Interviewer: How does an antibody grip a mostly helical surface where small alanines sit among polar and charged side chains? That is the problem posed by this site on a DUF2795 domain-containing protein from Actinomycetes.

The target sequence is: MTPADVEERSQLARFLDPSAFPASGEELVAAAQANQAPDVVVDRLRRLPAGEQFENTQDVARAAGLGTEERRT

The starting antibody Fv is: VH: EVQLQESGPGLVKPSETLSLTCTVSGDSITNSHWNWIRQPPGRALEWMGYINFIGDTQYSLSLRSRITISRDTSKNQYSLRLSSVTAADTAMYYCALGGVASFKKSYWGQGTTVTVSS VL: DIVLTQSPSSLSASVGDRVTITCRASESVTKGTTKFLHWFQQKPGKAPKLLIYLGSKLLSGVPSRFSGSGSGTDFTLTISSLQPEDFATYYCQQLSGGHRTFGQGTKLEIK

Predicted complex (target, then binder):
């Protein structure tokens, strides 16, 4: 995971309200744009699988390929 | 299931500060964007500002110099202060969730009328 | 701030009519495919209710006779067969930047 990937992952939580969930990828793009998210964050959200609902930012980060850490603290 | 209720004085003297509180139940104010919207009698809706889920604020340009929105997370409340009021600030005031990051959720208080008069 | 101009400002129509209300923005409220425009209904003495979000998406519980269309600067709310309970004032709202604005409203009276 690059420093840029760590930055992107931490930025998801700042641009997606907890109340935005559950949401589709399209709705998450809209939510992030409404919160003035950087293009790199928005572009990662556009890559989310079509037709899925996401329950939280952790599920989004995993599906968007942000941070592939094997353990959690 | 989210409920919002505005409270505060219905009458404010010119040049003083209008102060309202919104009490939220059914959800935490740390989860959403929370708005203040007003409507002068017989006039259009006017968005005033919001406080978001991490406590950051955004204000309409026309009100930016006079408005403060704040929150008290322990009471699950957020508040509006509008300084230096005139008769032009007479309106119905609403607190509301919706329309920024929670597009599918739209909850409004019933509104409270504030009259600015000597 | 982005100015929203609704047309018409008021209209009268009969039950069963197809009604169209337009909202024009002073600059685009579409970013990519995302249309940052909502439609609200407000009945006298009541808080507004959201009908349509993100240009065309119908909020759960809103009758299917309501629909939204458009992109960029031009958006339309359509009621396909007007019912007596549709008497209200309708507002568009944009949220494409950090600020929100409302249109001036369209008052719909039913003959």
């Amino acid at each position: 995971m690059t420093p840029a990937d760590v930055e992107e992952r931490s930025q998801l939580a700042r641009f997606l309200d907890p109340s935005a969930f559950p949401a589709s990828g399209e709705e998450l793009v809209a939510a992030a744009q409404a919160n003035q998210a950087p293009d790199v964050v928005v572009d990662r959200l556009r890559r989310l699988p079509a037709g899925e609902q996401f329950e939280n930012t952790q599920d989004v980060a995993r599906a968007a390929g942000l941070g592939t850490e094997e353990r959690r603290t | 299931e989210v409920q919002l209720q505005e409270s505060g004085p219905g009458l404010v003297k010119p040049s003083e500060t209008l102060s309202l509180t919104c009490t939220v139940s059914g959800d935490s104010i740390t989860n959403s964007h929370w708005n203040w919207i007003r409507q002068p009698p017989g006039r259009a809706l006017e968005w005033m500002g919001y406080i978001n889920f991490i406590g950051d604020t955004q204000y309409s340009l026309s009100l930016r110099s006079r408005i403060t929105i704040s929150r008290d997370t322990s009471k699950n409340q957020y508040s509006l202060r509008l300084s230096s009021v005139t008769a032009a600030d007479t309106a119905m005031y609403y607190c509301a969730l919706g329309g920024v990051a929670s597009f599918k959720k739209s909850y409004w208080g019933q509104g409270t009328t504030v009259t600015v008069s000597s | 701030d982005i100015v929203l101009t609704q047309s018409p400002s008021s209209l009268s129509a009969s039950v069963g009519d197809r009604v169209t209300i337009t909202c024009r923005a002073s600059e685009s409220v579409t970013k990519g495919t995302t249309k940052f425009l909502h439609w609200f209904q407000q009945k006298p003495g009541k808080a507004p209710k959201l009908l349509i979000y993100l240009g065309s998406k119908l909020l759960s519980g809103v009758p299917s006779r309501f629909s939204g269309s458009g992109s960029g600067t031009d958006f339309t709310l359509t009621i396909s067969s007007l019912q007596p309970e549709d008497f209200a004032t309708y507002y568009c709202q944009q949220l494409s930047g950090g600020h929100r604005t409302f249109g001036q409203g369209t008052k719909l009276e039913i003959k």

Designer: It has to cover the nonpolar patches while giving partners to the polar groups it takes out of water. All structures and binding outcomes here are computed, with none measured. HC and LC mark the antibody's heavy and light chains, each numbered sequentially, and residues without either label belong to the target.

Interviewer: Each round is compared with the current lead, initially the starting design. What does LC G97->L in CDR-L3 do?

Designer: It is predicted to bind about as well. Glycine only grazes target Q36, and the much larger leucine does no more. The swap is not kept.

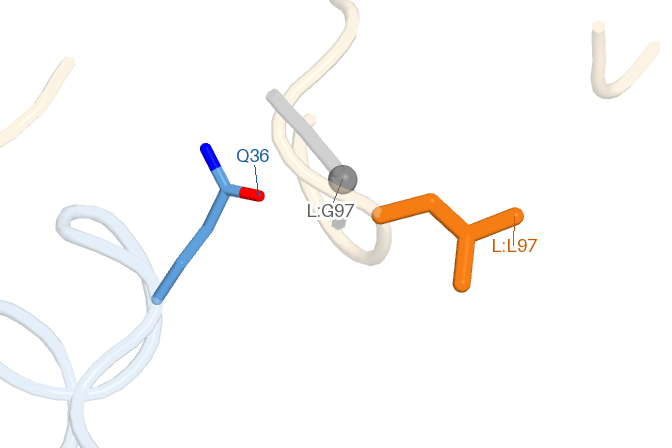
LC G97->L beside target Q36, with the old side chain in gray, the new one in orange and target residues in blue. Only one of the repeated predictions is pictured each time, with dashes for its possible hydrogen bonds; the text follows the consensus of the predictions, so the two can differ.

Interviewer: And HC A101->W, in CDR-H3?

Designer: Affinity is expected to stay much the same, so alanine remains. Alanine rests against target D17, whereas tryptophan merely brushes D17, S19 and A20, and HC K104 loses its hydrogen bond to the P22 backbone. The big ring apparently finds no pocket to fill.

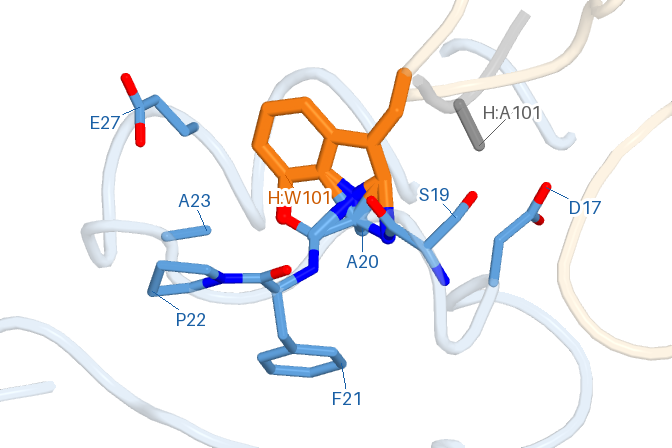
HC A101->W near target D17, S19 and A20, with the old binder laid onto the new pose.

Interviewer: What about HC H33->Y in CDR-H1?

Designer: That design is predicted to bind worse and is dropped. Histidine hydrogen-bonds to target D17 and N35. Tyrosine lies against both and still bonds to N35, but the bonding to D17 disappears, as does HC F103's packing on A30. The compact imidazole, able to donate and accept hydrogen bonds, seems better suited to linking these polar residues.

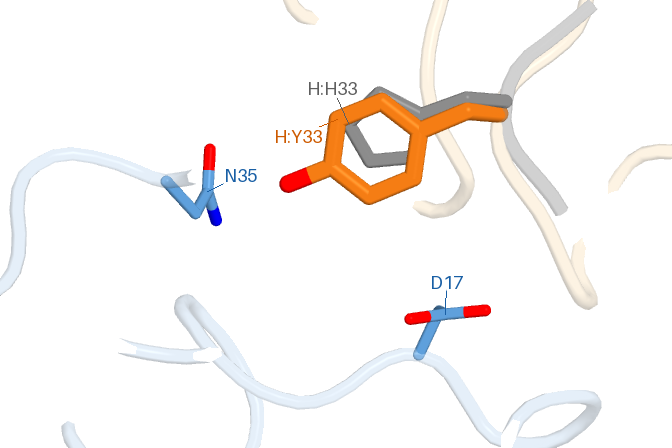
HC H33->Y with target D17 and N35.

Interviewer: Next door, how does HC S32->K fare?

Designer: It is expected to reduce affinity sharply, and serine stays. Serine hydrogen-bonds to target S19, but with lysine the complex cannot be placed reliably, so there are no new contacts to interpret. The long, positive side chain may simply not fit.

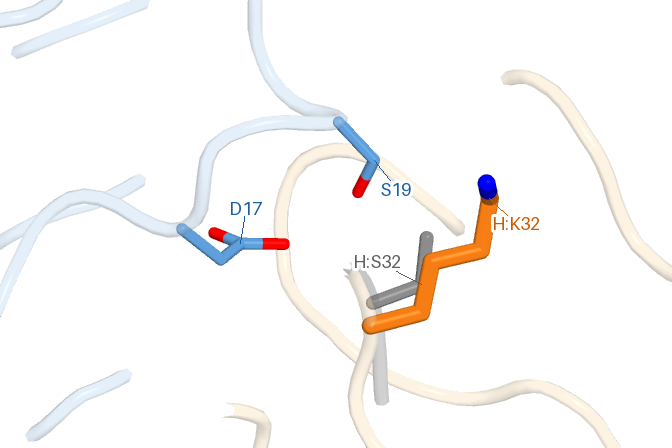
HC S32->K with target D17 and S19.

Interviewer: What happens with LC F36->L, in CDR-L1?

Designer: This one is predicted to bind better and becomes the current lead. Phenylalanine covers target A30, Q33 and A34, while leucine covers just Q33 and A34. Elsewhere, though, LC K31 gains backbone hydrogen bonding with Q33, and HC D56 forms a salt bridge with R14. My inference is that the smaller side chain lets the antibody settle more comfortably against the helix.

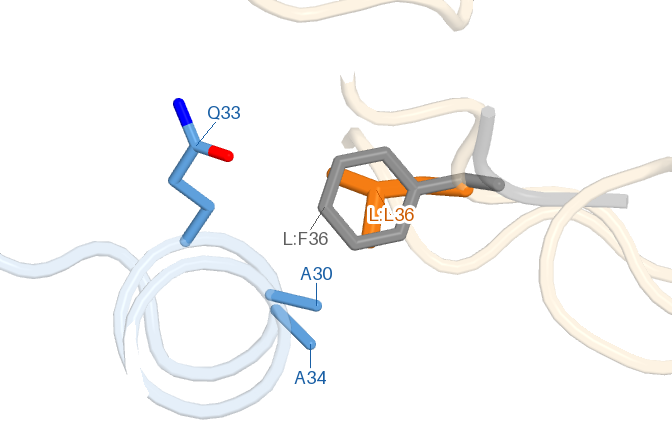
LC F36->L against target A30, Q33 and A34.

Interviewer: With that leucine in place, what does HC V100->N do in CDR-H3?

Designer: No real change in affinity is expected, and valine is retained. It skims target A31, A34 and N35, while asparagine skims D17 without forming a hydrogen bond. HC I54 also loses its packing against R14, at little apparent cost.

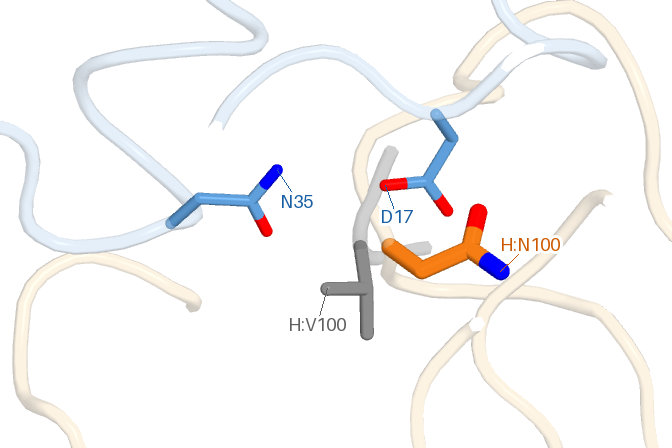
HC V100->N near target D17 and N35.

Interviewer: How about HC S32->A, HC A101->G and LC L95->T together?

Designer: The trio is predicted to bind much like the current lead and is set aside. Alanine gives up the hydrogen bond to target S19, glycine loosens the contact with D17, and threonine in CDR-L3 stays as marginal as leucine near A34 and Q36. HC I54 and HC D56 both let go of R14. These contacts may be dispensable, although combined swaps can mask one another.

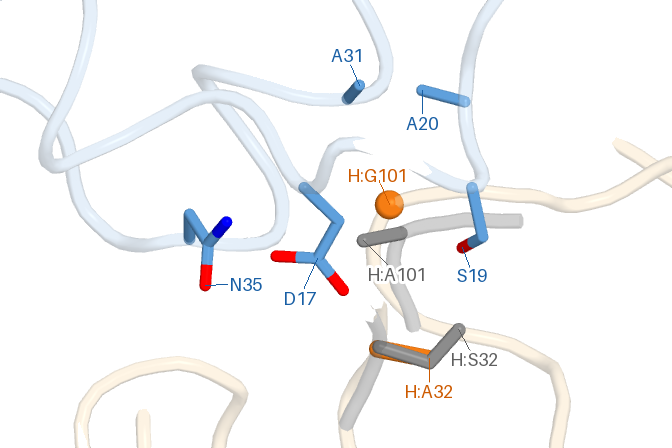
HC A101->G and HC S32->A near target D17, S19, A20, A31 and N35.

Interviewer: And HC S32->N with LC L36->F and LC G97->L?

Designer: That combination is predicted to bind far worse, so it is discarded. Asparagine still bonds to target S19, and phenylalanine regains A30. However, the backbone hydrogen bond that LC G97 makes to Q36 in the current lead vanishes, along with LC K31's bonds to Q33 and Q36. Undoing the earlier leucine swap plausibly contributes, but I cannot divide the loss among the three.

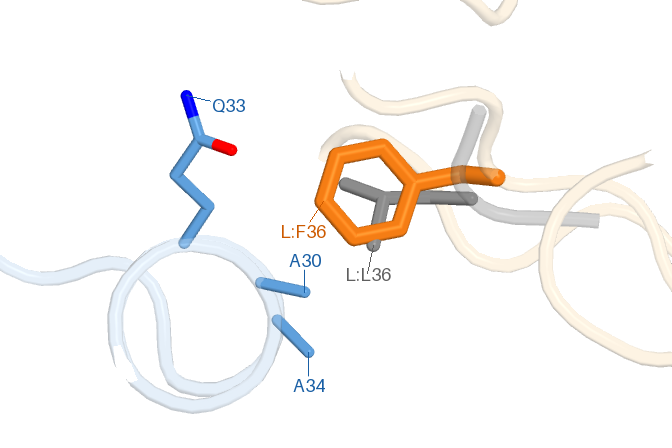
LC L36->F against target A30, Q33 and A34.

Interviewer: What comes of HC F53->T, HC S102->T and LC T34->N?

Designer: They are expected to leave affinity roughly unchanged, and none is adopted. In CDR-H2, phenylalanine spreads over target R14, L16, D17 and P18, whereas threonine reaches only D17. HC T102 trades a hydrogen bond to S19 for packing against D17 and S19. LC N34 preserves threonine's contact with A30 and bond to Q33. The contacts don't explain why losing the ring costs so little.

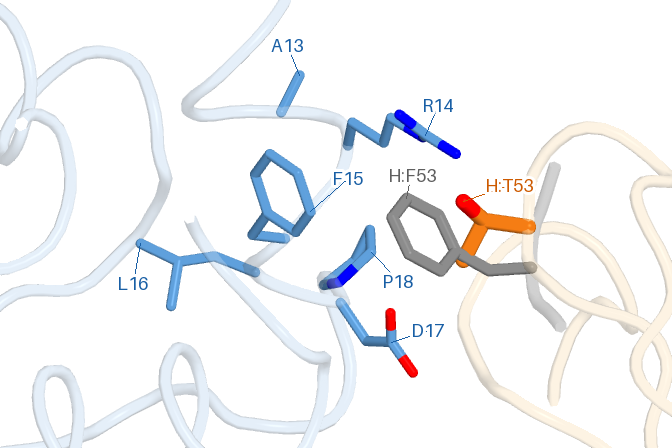
HC F53->T beside the target stretch from A13 to P18.

Interviewer: What does HC S32->D do alone?

Designer: It is predicted to bind about equally well, so the current lead stands. Aspartate keeps the hydrogen bond to target S19 and adds packing there, but brings a negative charge close to D17. The HC I54 and HC D56 contacts with R14 go too. Gains and losses may cancel.

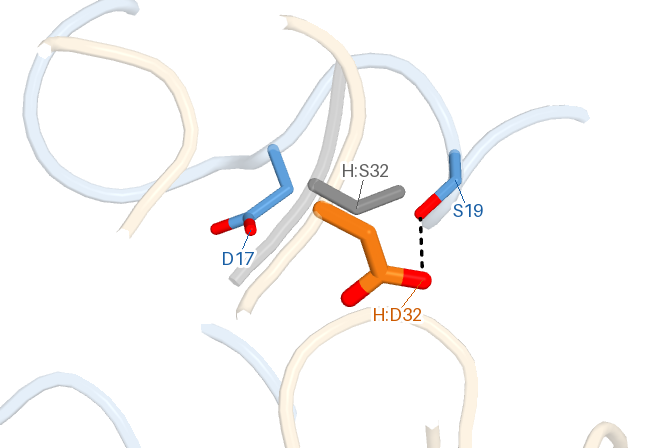
HC S32->D with target D17 and S19.

Interviewer: And the combination of HC A101->G, LC T34->S and LC R100->I?

Designer: It is expected to enhance affinity, and all three swaps enter the current lead. Glycine only brushes the area around target D17 where alanine rested. Serine maintains the A30 contact and Q33 hydrogen bond. In CDR-L3, isoleucine gives up arginine's bond to the A34 backbone and has no lasting target contact.

Interviewer: Then where does the gain come from?

Designer: Possibly from the neighbors. HC V100 now packs against N35, HC K105 against S19 and LC L36 against A30, although LC K31 loses its bond to the Q33 backbone. Trimming side chains may allow a closer fit, but no single swap can take the credit.

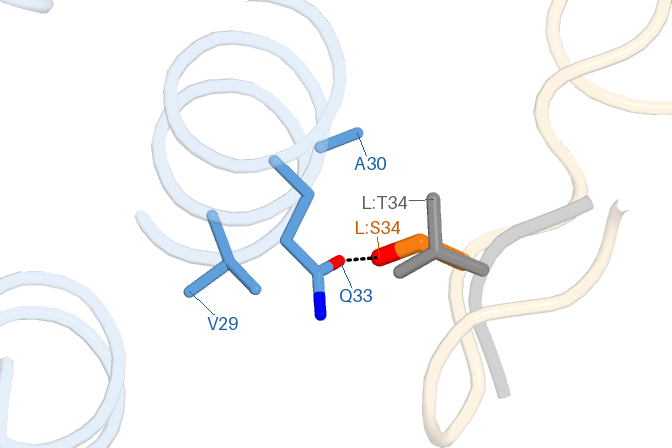
LC T34->S beside target V29, A30 and Q33.

Interviewer: Back in CDR-H3, what about HC K104->R?

Designer: Predicted binding is about the same, and lysine stays. Both residues lie against target E27 and form a salt bridge with it, so either positive group seems to serve. Arginine adds a hydrogen bond to the P22 backbone, while HC S102 loses its bond to S19.

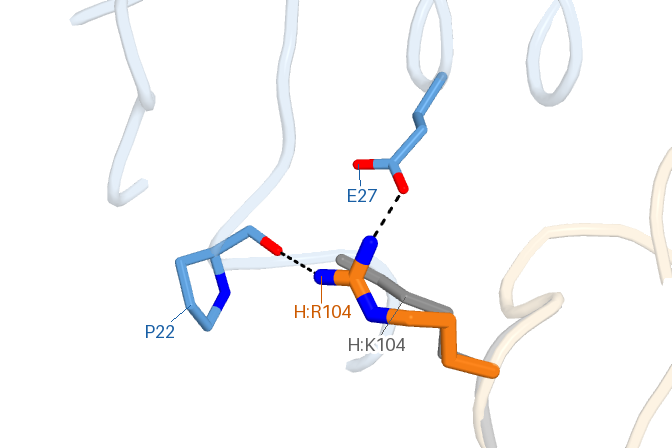
HC K104->R with target P22 and E27.

Interviewer: How does LC G32->D in CDR-L1 turn out?

Designer: It is expected neither to enhance nor to reduce affinity appreciably, and is left out. Glycine makes glancing contact with target Q33 and R46, and aspartate forms a salt bridge with R46. Such a pair may only repay the cost of pulling its charges out of water.

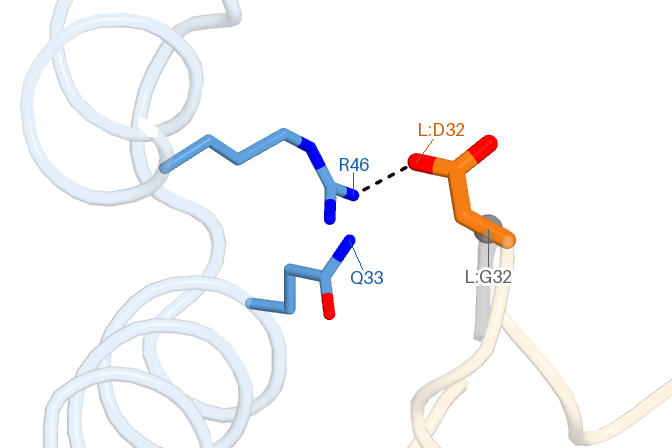
LC G32->D near target Q33 and R46.

Interviewer: What of HC H33->K, HC G101->V and LC L95->Y?

Designer: Together they are predicted to bind much worse and are rejected. Lysine holds target N35 but loses histidine's bonding and packing with D17. Valine now presses on D17 and tyrosine on A34. HC K105 gains a bond to the F21 backbone, but packing is lost between HC V100 and N35, HC F103 and A34, and HC K105 and S19. Removing histidine is a suspect, given round three, though the added bulk could also matter.

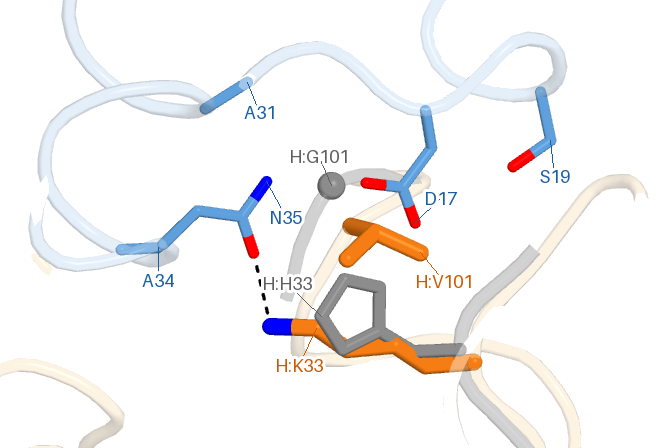
HC G101->V and HC H33->K among target D17, S19, A31, A34 and N35.

Interviewer: What does HC S32->D do on the current lead?

Designer: Again, affinity is expected to hold roughly level, and serine remains. This time aspartate touches target S19 without serine's hydrogen bond, still close to the like charge of D17. HC S102 and HC K105 also lose their bonds to S19, and HC V100 its packing on N35. The contacts don't account for this tolerance.

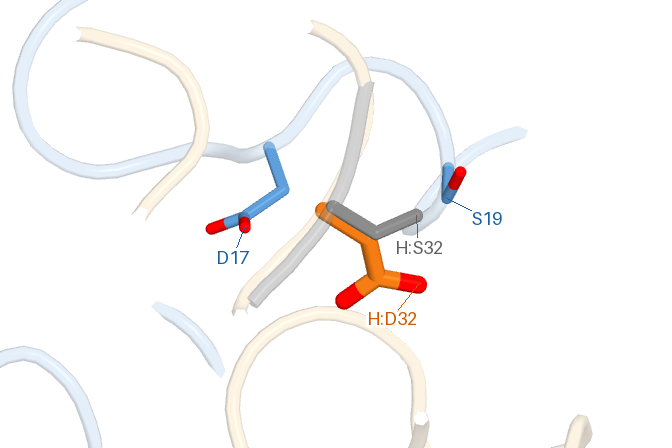
HC S32->D beside target D17 and S19.

Interviewer: And HC D56->N, HC V100->N and LC L95->V?

Designer: The design is predicted to bind similarly, so the current lead is unchanged. Neutralizing HC D56 in CDR-H2 removes the salt bridge to target R14. HC N100 exchanges packing on A34 and N35 for a bond to the A34 backbone, and LC V95 moves into contact with A34. HC K105 and LC K31 gain bonds to the backbones of F21 and Q33, respectively, perhaps offsetting the losses.

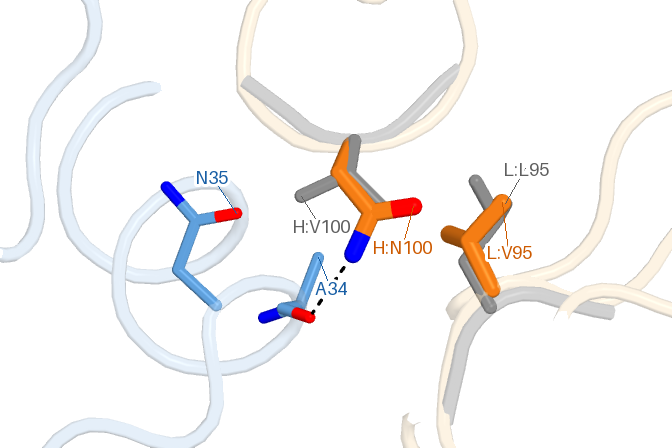
HC V100->N and LC L95->V near target A34 and N35.

Interviewer: What happens with HC F103->H in CDR-H3?

Designer: Little difference in affinity is expected, and phenylalanine is kept. Its ring covers target A30, A31 and A34. Histidine covers A30 and A31 and hydrogen-bonds to their backbone, while HC S102 loses its bond to S19. Polar bonding seems to stand in for some nonpolar contact.

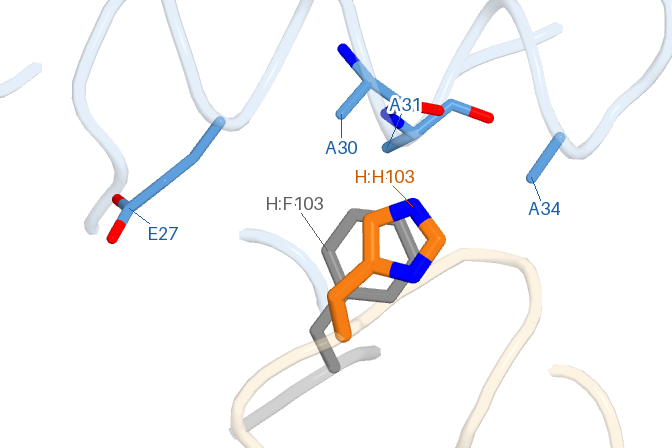
HC F103->H near target E27, A30, A31 and A34.

Interviewer: And HC K105->R, in the same loop?

Designer: It is predicted to bind no better or worse, so lysine stays. Both side chains rest against target S19, but only lysine bonds to its backbone, suggesting that this bond contributes little.

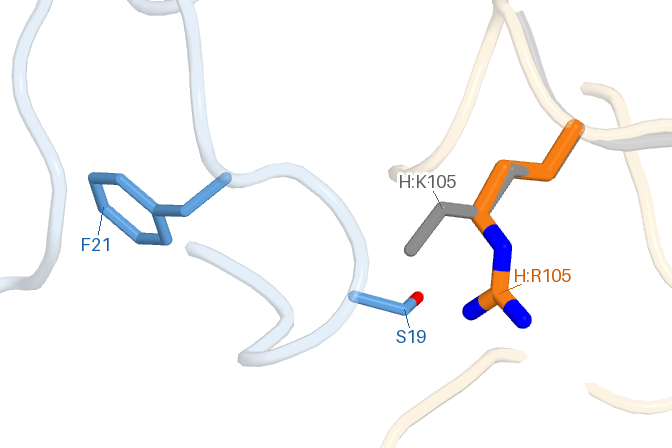
HC K105->R with target S19 and F21.

Interviewer: Which design comes out best overall?

Designer: The one from round eleven, carrying LC F36->L, LC T34->S, LC R100->I and HC A101->G. It is predicted to bind far better than the start, with a confidently modelled interface.

Its sequence is: VH: EVQLQESGPGLVKPSETLSLTCTVSGDSITNSHWNWIRQPPGRALEWMGYINFIGDTQYSLSLRSRITISRDTSKNQYSLRLSSVTAADTAMYYCALGGVGSFKKSYWGQGTTVTVSS VL: DIVLTQSPSSLSASVGDRVTITCRASESVTKGTSKLLHWFQQKPGKAPKLLIYLGSKLLSGVPSRFSGSGSGTDFTLTISSLQPEDFATYYCQQLSGGHITFGQGTKLEIK

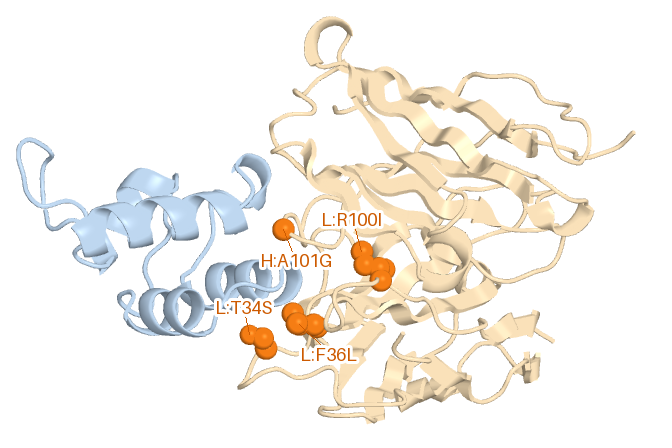
The whole final complex, with the target in pale blue, the binder in pale orange and side chains that differ from the start as orange spheres.

Interviewer: So what does this target want from a binder?

Designer: Around target D17, S19 and N35, the predictions favor compact polar residues, above all histidine at HC 33. Serine suits HC 32, though aspartate is tolerated, and the final design surrounds S19 further with HC N31, HC S102 and HC K105.

Along the helix bearing A30, Q33 and A34, they favor a close fit: leucine at LC 36, a ring at HC 103 and a small polar residue at LC 34, with LC K31 bonding to Q33 and Q36. Glycine at HC 101 and isoleucine at LC 100 are supported only as part of a combination. Lysine or arginine at HC 104 complements E27, and LC K57 pairs with E26, though that position is untested.

The predictions argue against lysine at HC 32, replacing HC H33 and restoring phenylalanine at LC 36. Extra bulk at HC 101 or LC 97 and an added salt bridge to R46 bring no predicted gain.